# Mutational analysis of a minibinder against a lancelet splicing factor

The target is serine/arginine-rich splicing factor 6-like isoform X1 from Branchiostoma floridae, possibly a single domain of it. The site comprises a largely hydrophobic N-terminal helix, the proline-containing loop after it, and a neighbouring helix and strand bearing aromatic and charged side chains.

Target sequence: MCGILLFLRKRYGPPARTNYRLIVEKLSSRCSWQDLKDYVRQAGEVTFADVHKQNRNEGIVDFATYRDMENARRKLDGTEIYGRKIKLVKS

Starting 66-residue minibinder: PPPYYPPYKDNESFYRSIFRDAVRYLRKQQKKVSAKEIIKVFDEIAKYYQFNNPDLIEKIKQEYLQ

A model of the two together, with the target as the first chain:
Amino acid sequence: MCGILLFLRKRYGPPARTNYRLIVEKLSSRCSWQDLKDYVRQAGEVTFADVHKQNRNEGIVDFATYRDMENARRKLDGTEIYGRKIKLVKS
Amino acid sequence: PPPYYPPYKDNESFYRSIFRDAVRYLRKQQKKVSAKEIIKVFDEIAKYYQFNNPDLIEKIKQEYLQ
């Protein structure tokens, strides 16, 4: 973490992370973290999203509540982003 | 410590506060800070905090390009 992000983190705190997390598999490489966050918001309140970090074609989404996470898993598993069928797996 | 980043936060006052403090930090570290360097740092901050209001970010960037 560079010095400016560390400074800001001390002053403003980190981004909101929760334990209500889904791993998104088979994610199109065209899908940005903003696209993923916007797509998944239809099923629940998203607090964090990131994509293509440890594994290409994977993402992580954190939800505000357990209910939001489960709703997303039930409604969005097997649906398409950029024409590719995604798989939602509990972390 | 538990995270306290607000979960709904594409609001203007929060963006402006973080970006302002970032520029102040850069200017204390460097004698001259170019507009391009400021813009690059804004993009890094927006990614880290997951700012999701691109029109607002661009508006603020333009104020620093003047």

All structures and binding outcomes here are computed predictions, with no experimental measurements behind them. Residues belong to the binder unless assigned to the target. Each candidate is built from and compared with the working design, the best sequence up to that point.

1. Y4W/A22L/Y49M alters Y4, a loop residue without steady contact; A22 in helix 1, against target I4; and Y49 in helix 2, which touches target P15 and hydrogen-bonds to the backbone of target L8 and G13. Set against the starting design, its predicted binding is inferior. No reliable pose emerges, possibly because methionine cannot supply the tyrosine's hydrogen bonds.

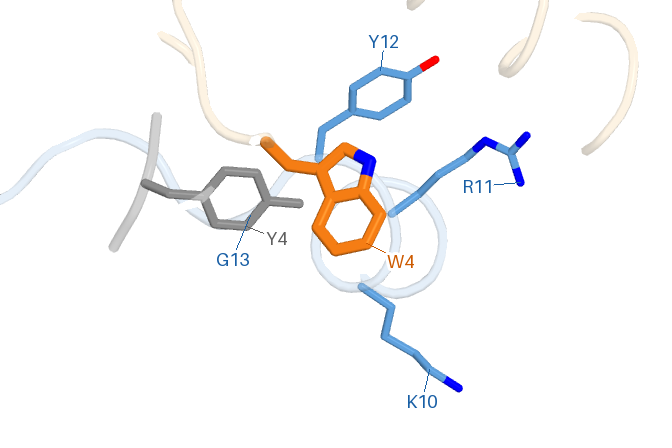
Y4W overlaid on the earlier pose near target R11 and Y12, with the old side chain gray, the new one orange and target residues blue. Throughout, dashed lines are the polar contacts of just the one model drawn; some don't hold up in repeat predictions, and the text doesn't count them.

2. P1Q/K47H replaces P1, which has no steady partner, and K47 in helix 2, close to the like-charged target K53. The model suggests that affinity is higher than before, and this becomes the working design. Q1 remains free, while H47 lies against target W33 and hydrogen-bonds to target D50. These contacts and reduced repulsion plausibly help, although neither mutation is tested alone.

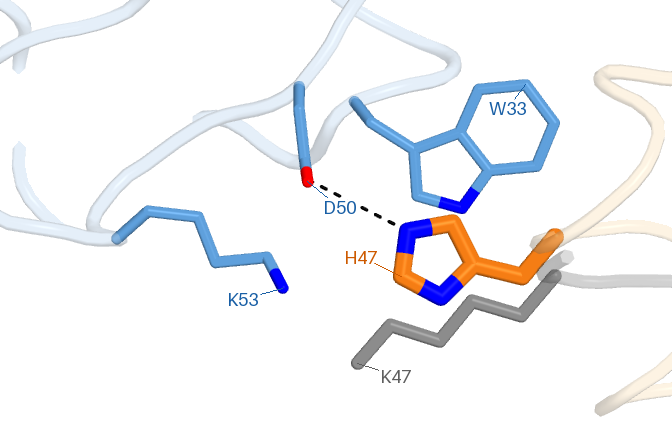
K47H with target W33, D50 and K53.

3. S17K/I45P/Q50V changes S17 in helix 1, against target Y12, and I45 in helix 2, against target L8. Loop residue Q50 touches target W33 and F48 and makes backbone-involving hydrogen bonds with target K37 and A49. The candidate is predicted to be a far weaker binder and cannot be placed confidently. Proline may disrupt helix 2, and valine lacks glutamine's amide.

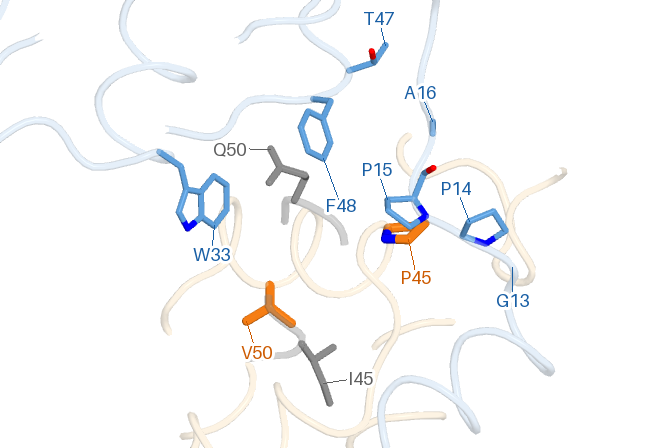
Q50V and I45P on the earlier pose, near target P15, W33 and F48.

4. Y48F/Y49L replaces adjacent helix 2 tyrosines: Y48 rests on target M1, L5 and P15, and Y49 bonds to the target backbone. The predicted result is a large setback, with no dependable pose. Both hydroxyls and one ring are removed, suggesting that hydrophobicity alone is insufficient for this pair.

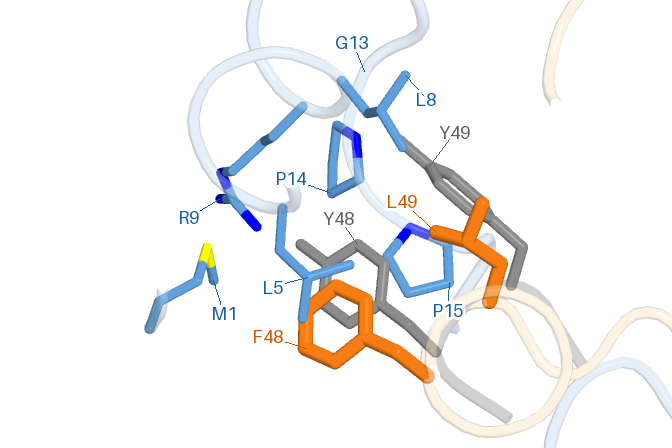
Y48F/Y49L on the earlier pose, near target L5, L8, G13 and P15.

5. I45W/Q50W substitutes the residues lying against target L8 and against target W33 and F48, respectively. The change sharply decreases computed affinity and leaves the binding mode unresolved. Either indole may be too large for its site.

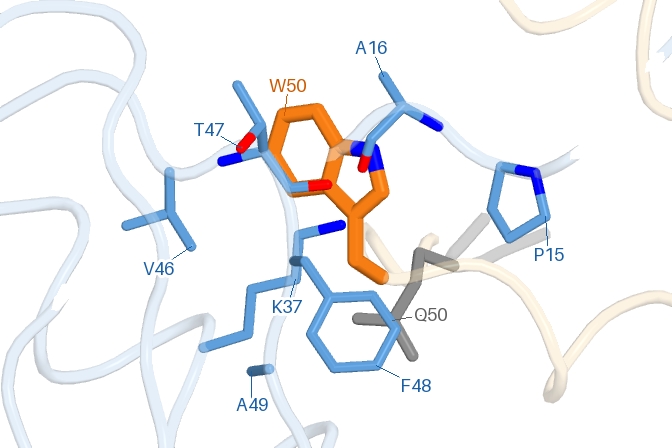
Q50W on the earlier pose, near target K37, F48 and A49.

6. Y5T/A46Q/H47V alters loop residue Y5, against target Y12, G13 and P14; A46 in helix 2, grazing target W33; and H47, which engages target W33 and D50. Compared with the working design, modelled binding is inferior. The binder shifts, T5 only brushes target A16, and Q46 and V47 find no steady partners. Q50 also loses target W33, F48 and A49, suggesting that its placement depends on other anchors.

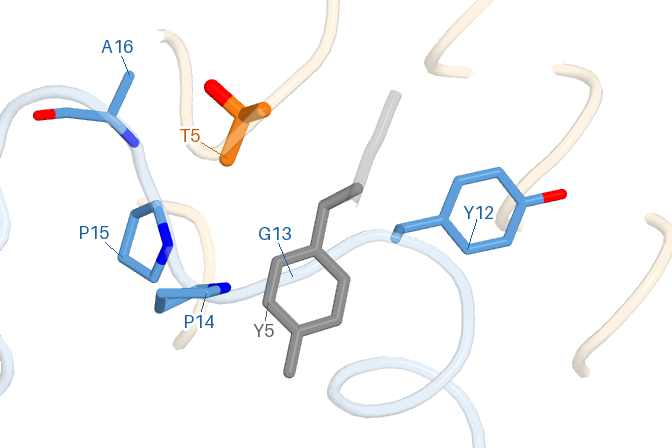
Y5T near target Y12, P14 and A16, with the old binder laid onto the new pose.

7. R20Y/Q50W replaces R20 in helix 1, which skims target Y12, and Q50, beside target W33, F48 and A49. The model puts affinity far lower than before and yields no trustworthy complex. Q50W, shared with candidate 5, is the likelier cause, though it is never isolated.

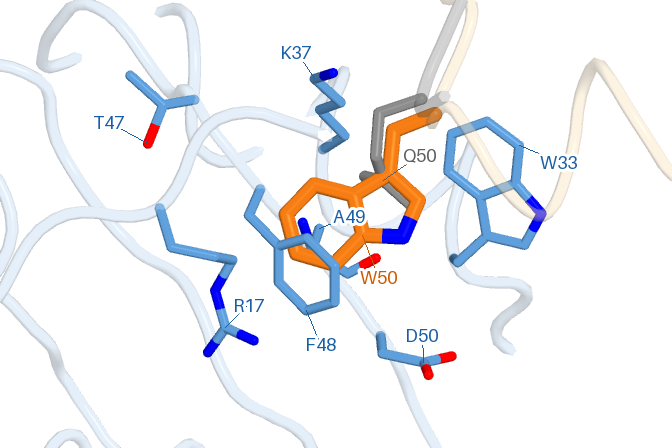
Q50W on the earlier pose, near target W33, F48 and A49.

8. S17W changes a serine that touches target Y12 and shares a backbone hydrogen bond with it. In predicted binding, the candidate is about the same as the working design, which is retained. W17 keeps both interactions, and P7 gains contact with target P15. Position 17 apparently accommodates bulk without benefiting from it.

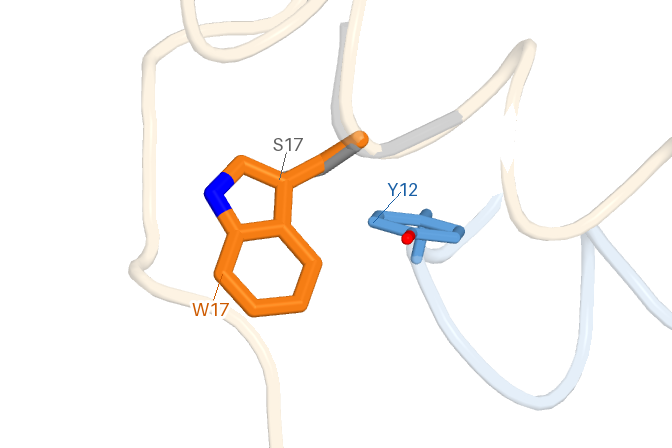
S17W with target Y12.

9. D21S/Y25W/F51Q alters D21 in helix 1, salt-bridged to target R11 and hydrogen-bonded to target Y12; Y25 in the same helix, over target G3, I4 and F7; and loop residue F51, grazing target W33. The computed change is roughly neutral and is not kept. S21 loses the salt bridge but still bonds to target Y12 and reaches target F7, while W25 and Q51 keep their predecessors' contacts. Elsewhere, N52 gains a hydrogen bond to target D38, and S17 stops packing against target Y12. Gains and losses may cancel.

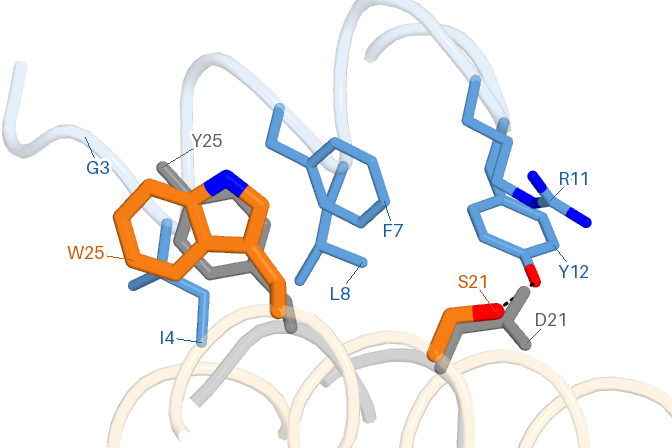
D21S and Y25W with target I4, F7, R11 and Y12.

10. D21K/Y48N replaces the aspartate paired with target R11 and the tyrosine covering target M1, L5 and P15. The change greatly decreases predicted affinity, and no reliable pose is found. Lysine probably repels target R11, while asparagine offers little hydrophobic surface.

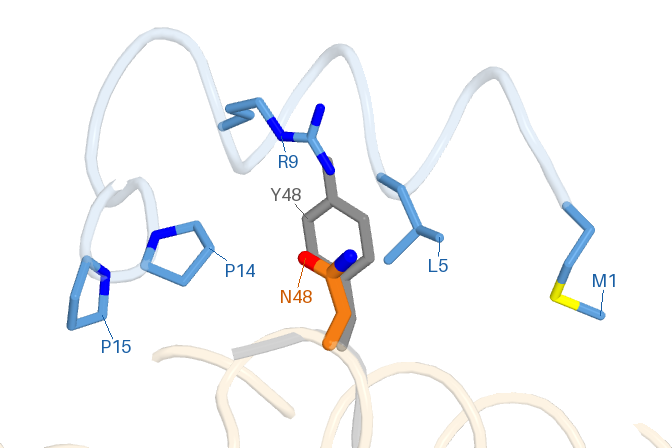
Y48N with target M1, L5 and P15.

11. A22E/Q50D changes A22, against target I4, and Q50, bonded to the backbone of target A49. Set against the working design, its computed binding is far inferior, and its placement is uncertain. Glutamate would bring charge onto a hydrophobic surface, and the shorter aspartate side chain cannot donate a hydrogen bond; either could be responsible.

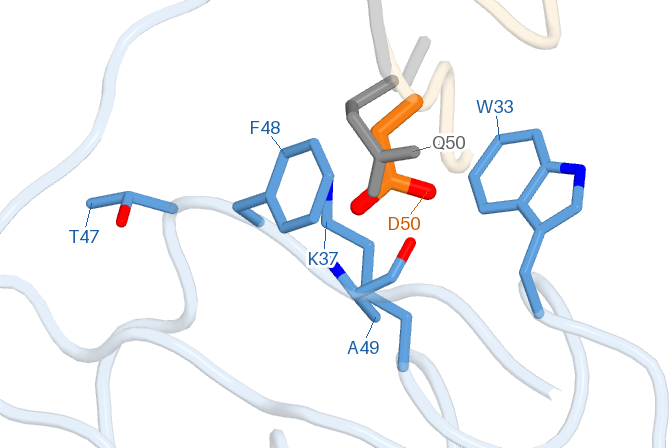
Q50D on the earlier pose, near target W33, K37 and A49.

12. Y25L/Y48N replaces the rings lying on target G3, I4 and F7 and on target M1, L5 and P15. The model suggests lower affinity than before. L25 retains target I4 and F7, but N48 retains only target L5, and A22 loses target I4. V41 and E44 reach target M1, and Y49 bonds to the backbone of target R9, apparently without making up for the lost aromatic packing.

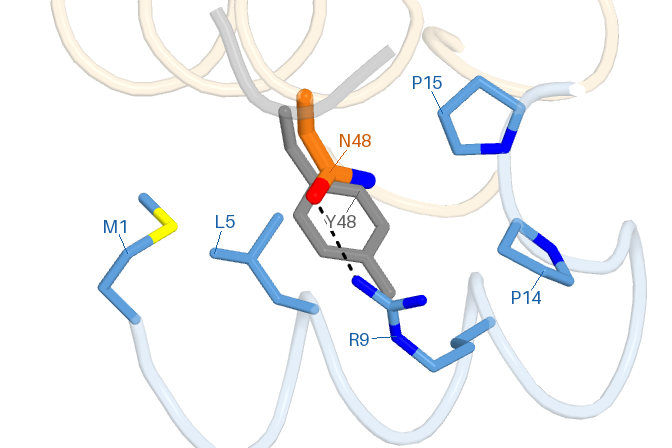
Y48N with target M1, L5, R9 and P15.

13. I45T/Y48L/Y49W alters the helix 2 cluster that meets target M1, L5, L8, G13 and P15. The candidate is expected to be a far weaker binder, and no convincing complex is obtained. The cluster probably depends on precise shape and on the Y49 hydroxyl, but the three effects cannot be separated.

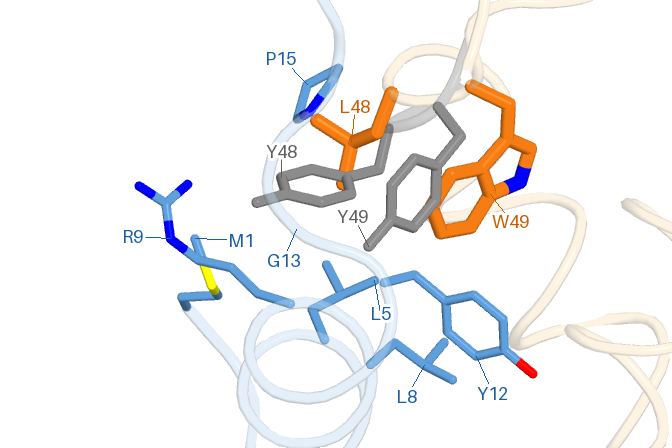
Y49W and Y48L on the earlier pose, near target L5, L8 and P15.

14. S17R/Y25E/N52D changes S17, against target Y12; Y25, over target G3, I4 and F7; and loop residue N52, in marginal contact with target K37 and R41. The predicted result is an improvement, and this becomes the working design. R17 still touches target Y12, E25 keeps target I4 and F7, and D52 forms salt bridges with target K37 and R41. A22 leaves target I4, and both it and Y49 now pack against target L8. The charge pairing is a plausible cause, although N52D is not tested alone.

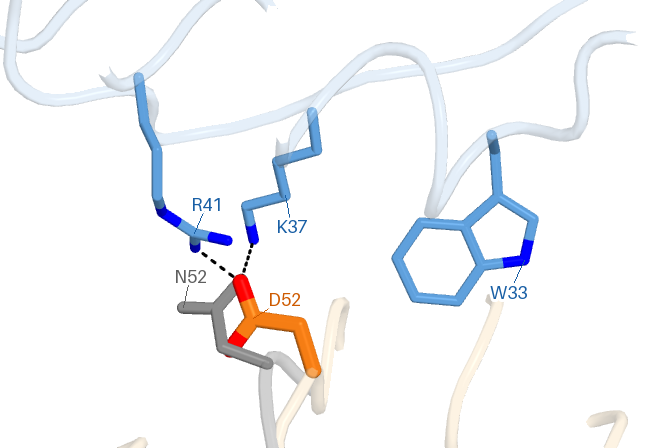
N52D with target W33, K37 and R41.

15. Y49V replaces the tyrosine that lies against target L8 and P15 and bonds to the backbone of target L8 and G13. This single mutation greatly decreases modelled affinity and leaves no dependable pose. Valine lacks both the reach and the hydroxyl, which supports the idea that losing Y49 also contributes in candidates 1, 4 and 13.

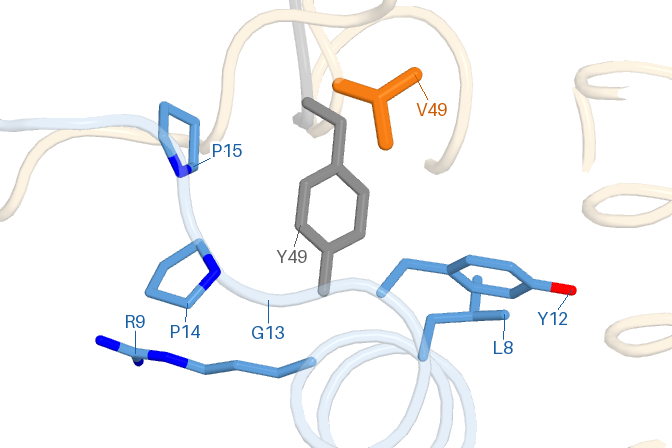
Y49V on the earlier pose, near target L8, G13 and P15.

16. A35D changes a helix 2 residue with no steady target contact. Its predicted binding is superior to that of the working design, which it replaces. D35 also stays clear of the target, while E44 takes over from Y48 in touching target M1. The contacts do not explain the gain.

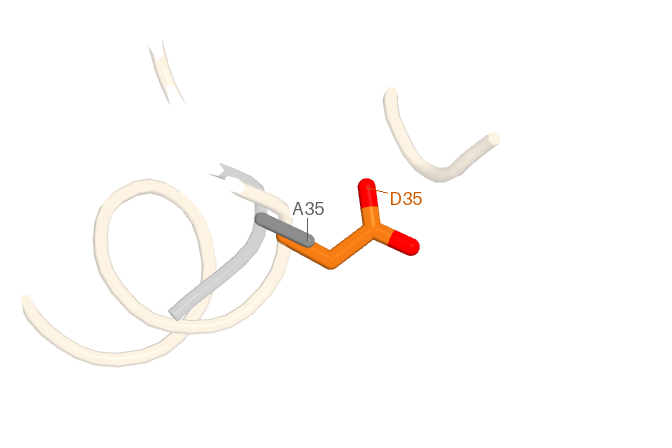
A35D, with no target residue close enough to be drawn.

17. Q29K/V41L alters Q29 in helix 1, which brushes target I4, and V41 in helix 2, against target M1. The model leaves affinity about where it was, and the working design stands. K29 only skims target G3 and I4, and L41 moves onto target I4. Y48 regains target M1 as E44 loses it, and A22 loses target L8, so packing seems merely redistributed.

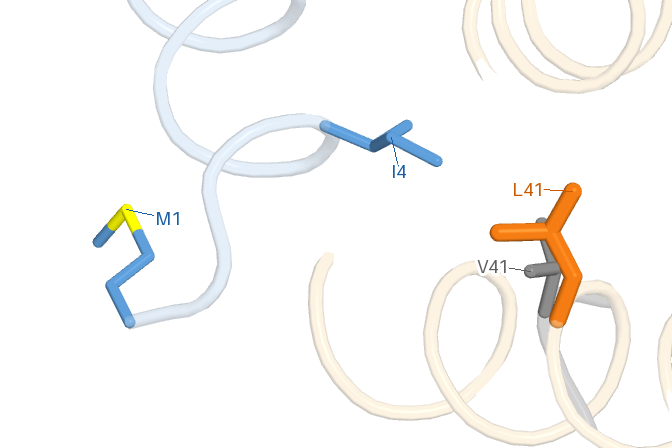
V41L with target M1 and I4.

The best design overall is candidate 16, carrying P1Q/S17R/Y25E/A35D/K47H/N52D. It is predicted to bind far better than the starting design, and its interface is modelled with confidence.

Final sequence: QPPYYPPYKDNESFYRRIFRDAVRELRKQQKKVSDKEIIKVFDEIAHYYQFDNPDLIEKIKQEYLQ

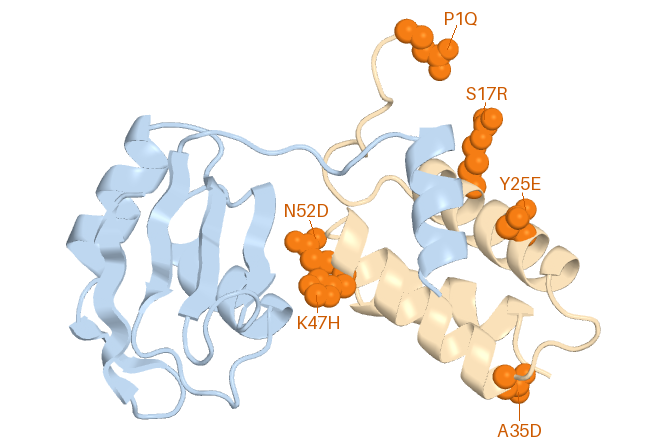
The final complex, with the target pale blue, the binder pale orange and side chains that differ from the start as orange spheres.

The predictions favor a binder that surrounds target L8 with nonpolar side chains, here I18, A22 and I45, together with a tyrosine at 49 that hydrogen-bonds to the target backbone. Y49 is the clearest requirement, being supported by a single mutation. Combined mutations also point to tyrosine at 48, over target L5 and P15, and glutamine at 50, against target W33, F48 and the A49 backbone.

Around this core, the predictions favor complementary polar groups: histidine at 47 for target W33 and D50, aspartate at 52 for target K37 and R41, and a hydrogen-bonding partner for target Y12 at 21. Aspartate at 35 is favored without direct contact, and positions 17 and 25 tolerate varied side chains. The changes to avoid are replacement of Y48, Y49 or Q50 and, on evidence from combinations only, proline, threonine or tryptophan at 45, larger residues at 22, and positive charge facing target R11 or K53.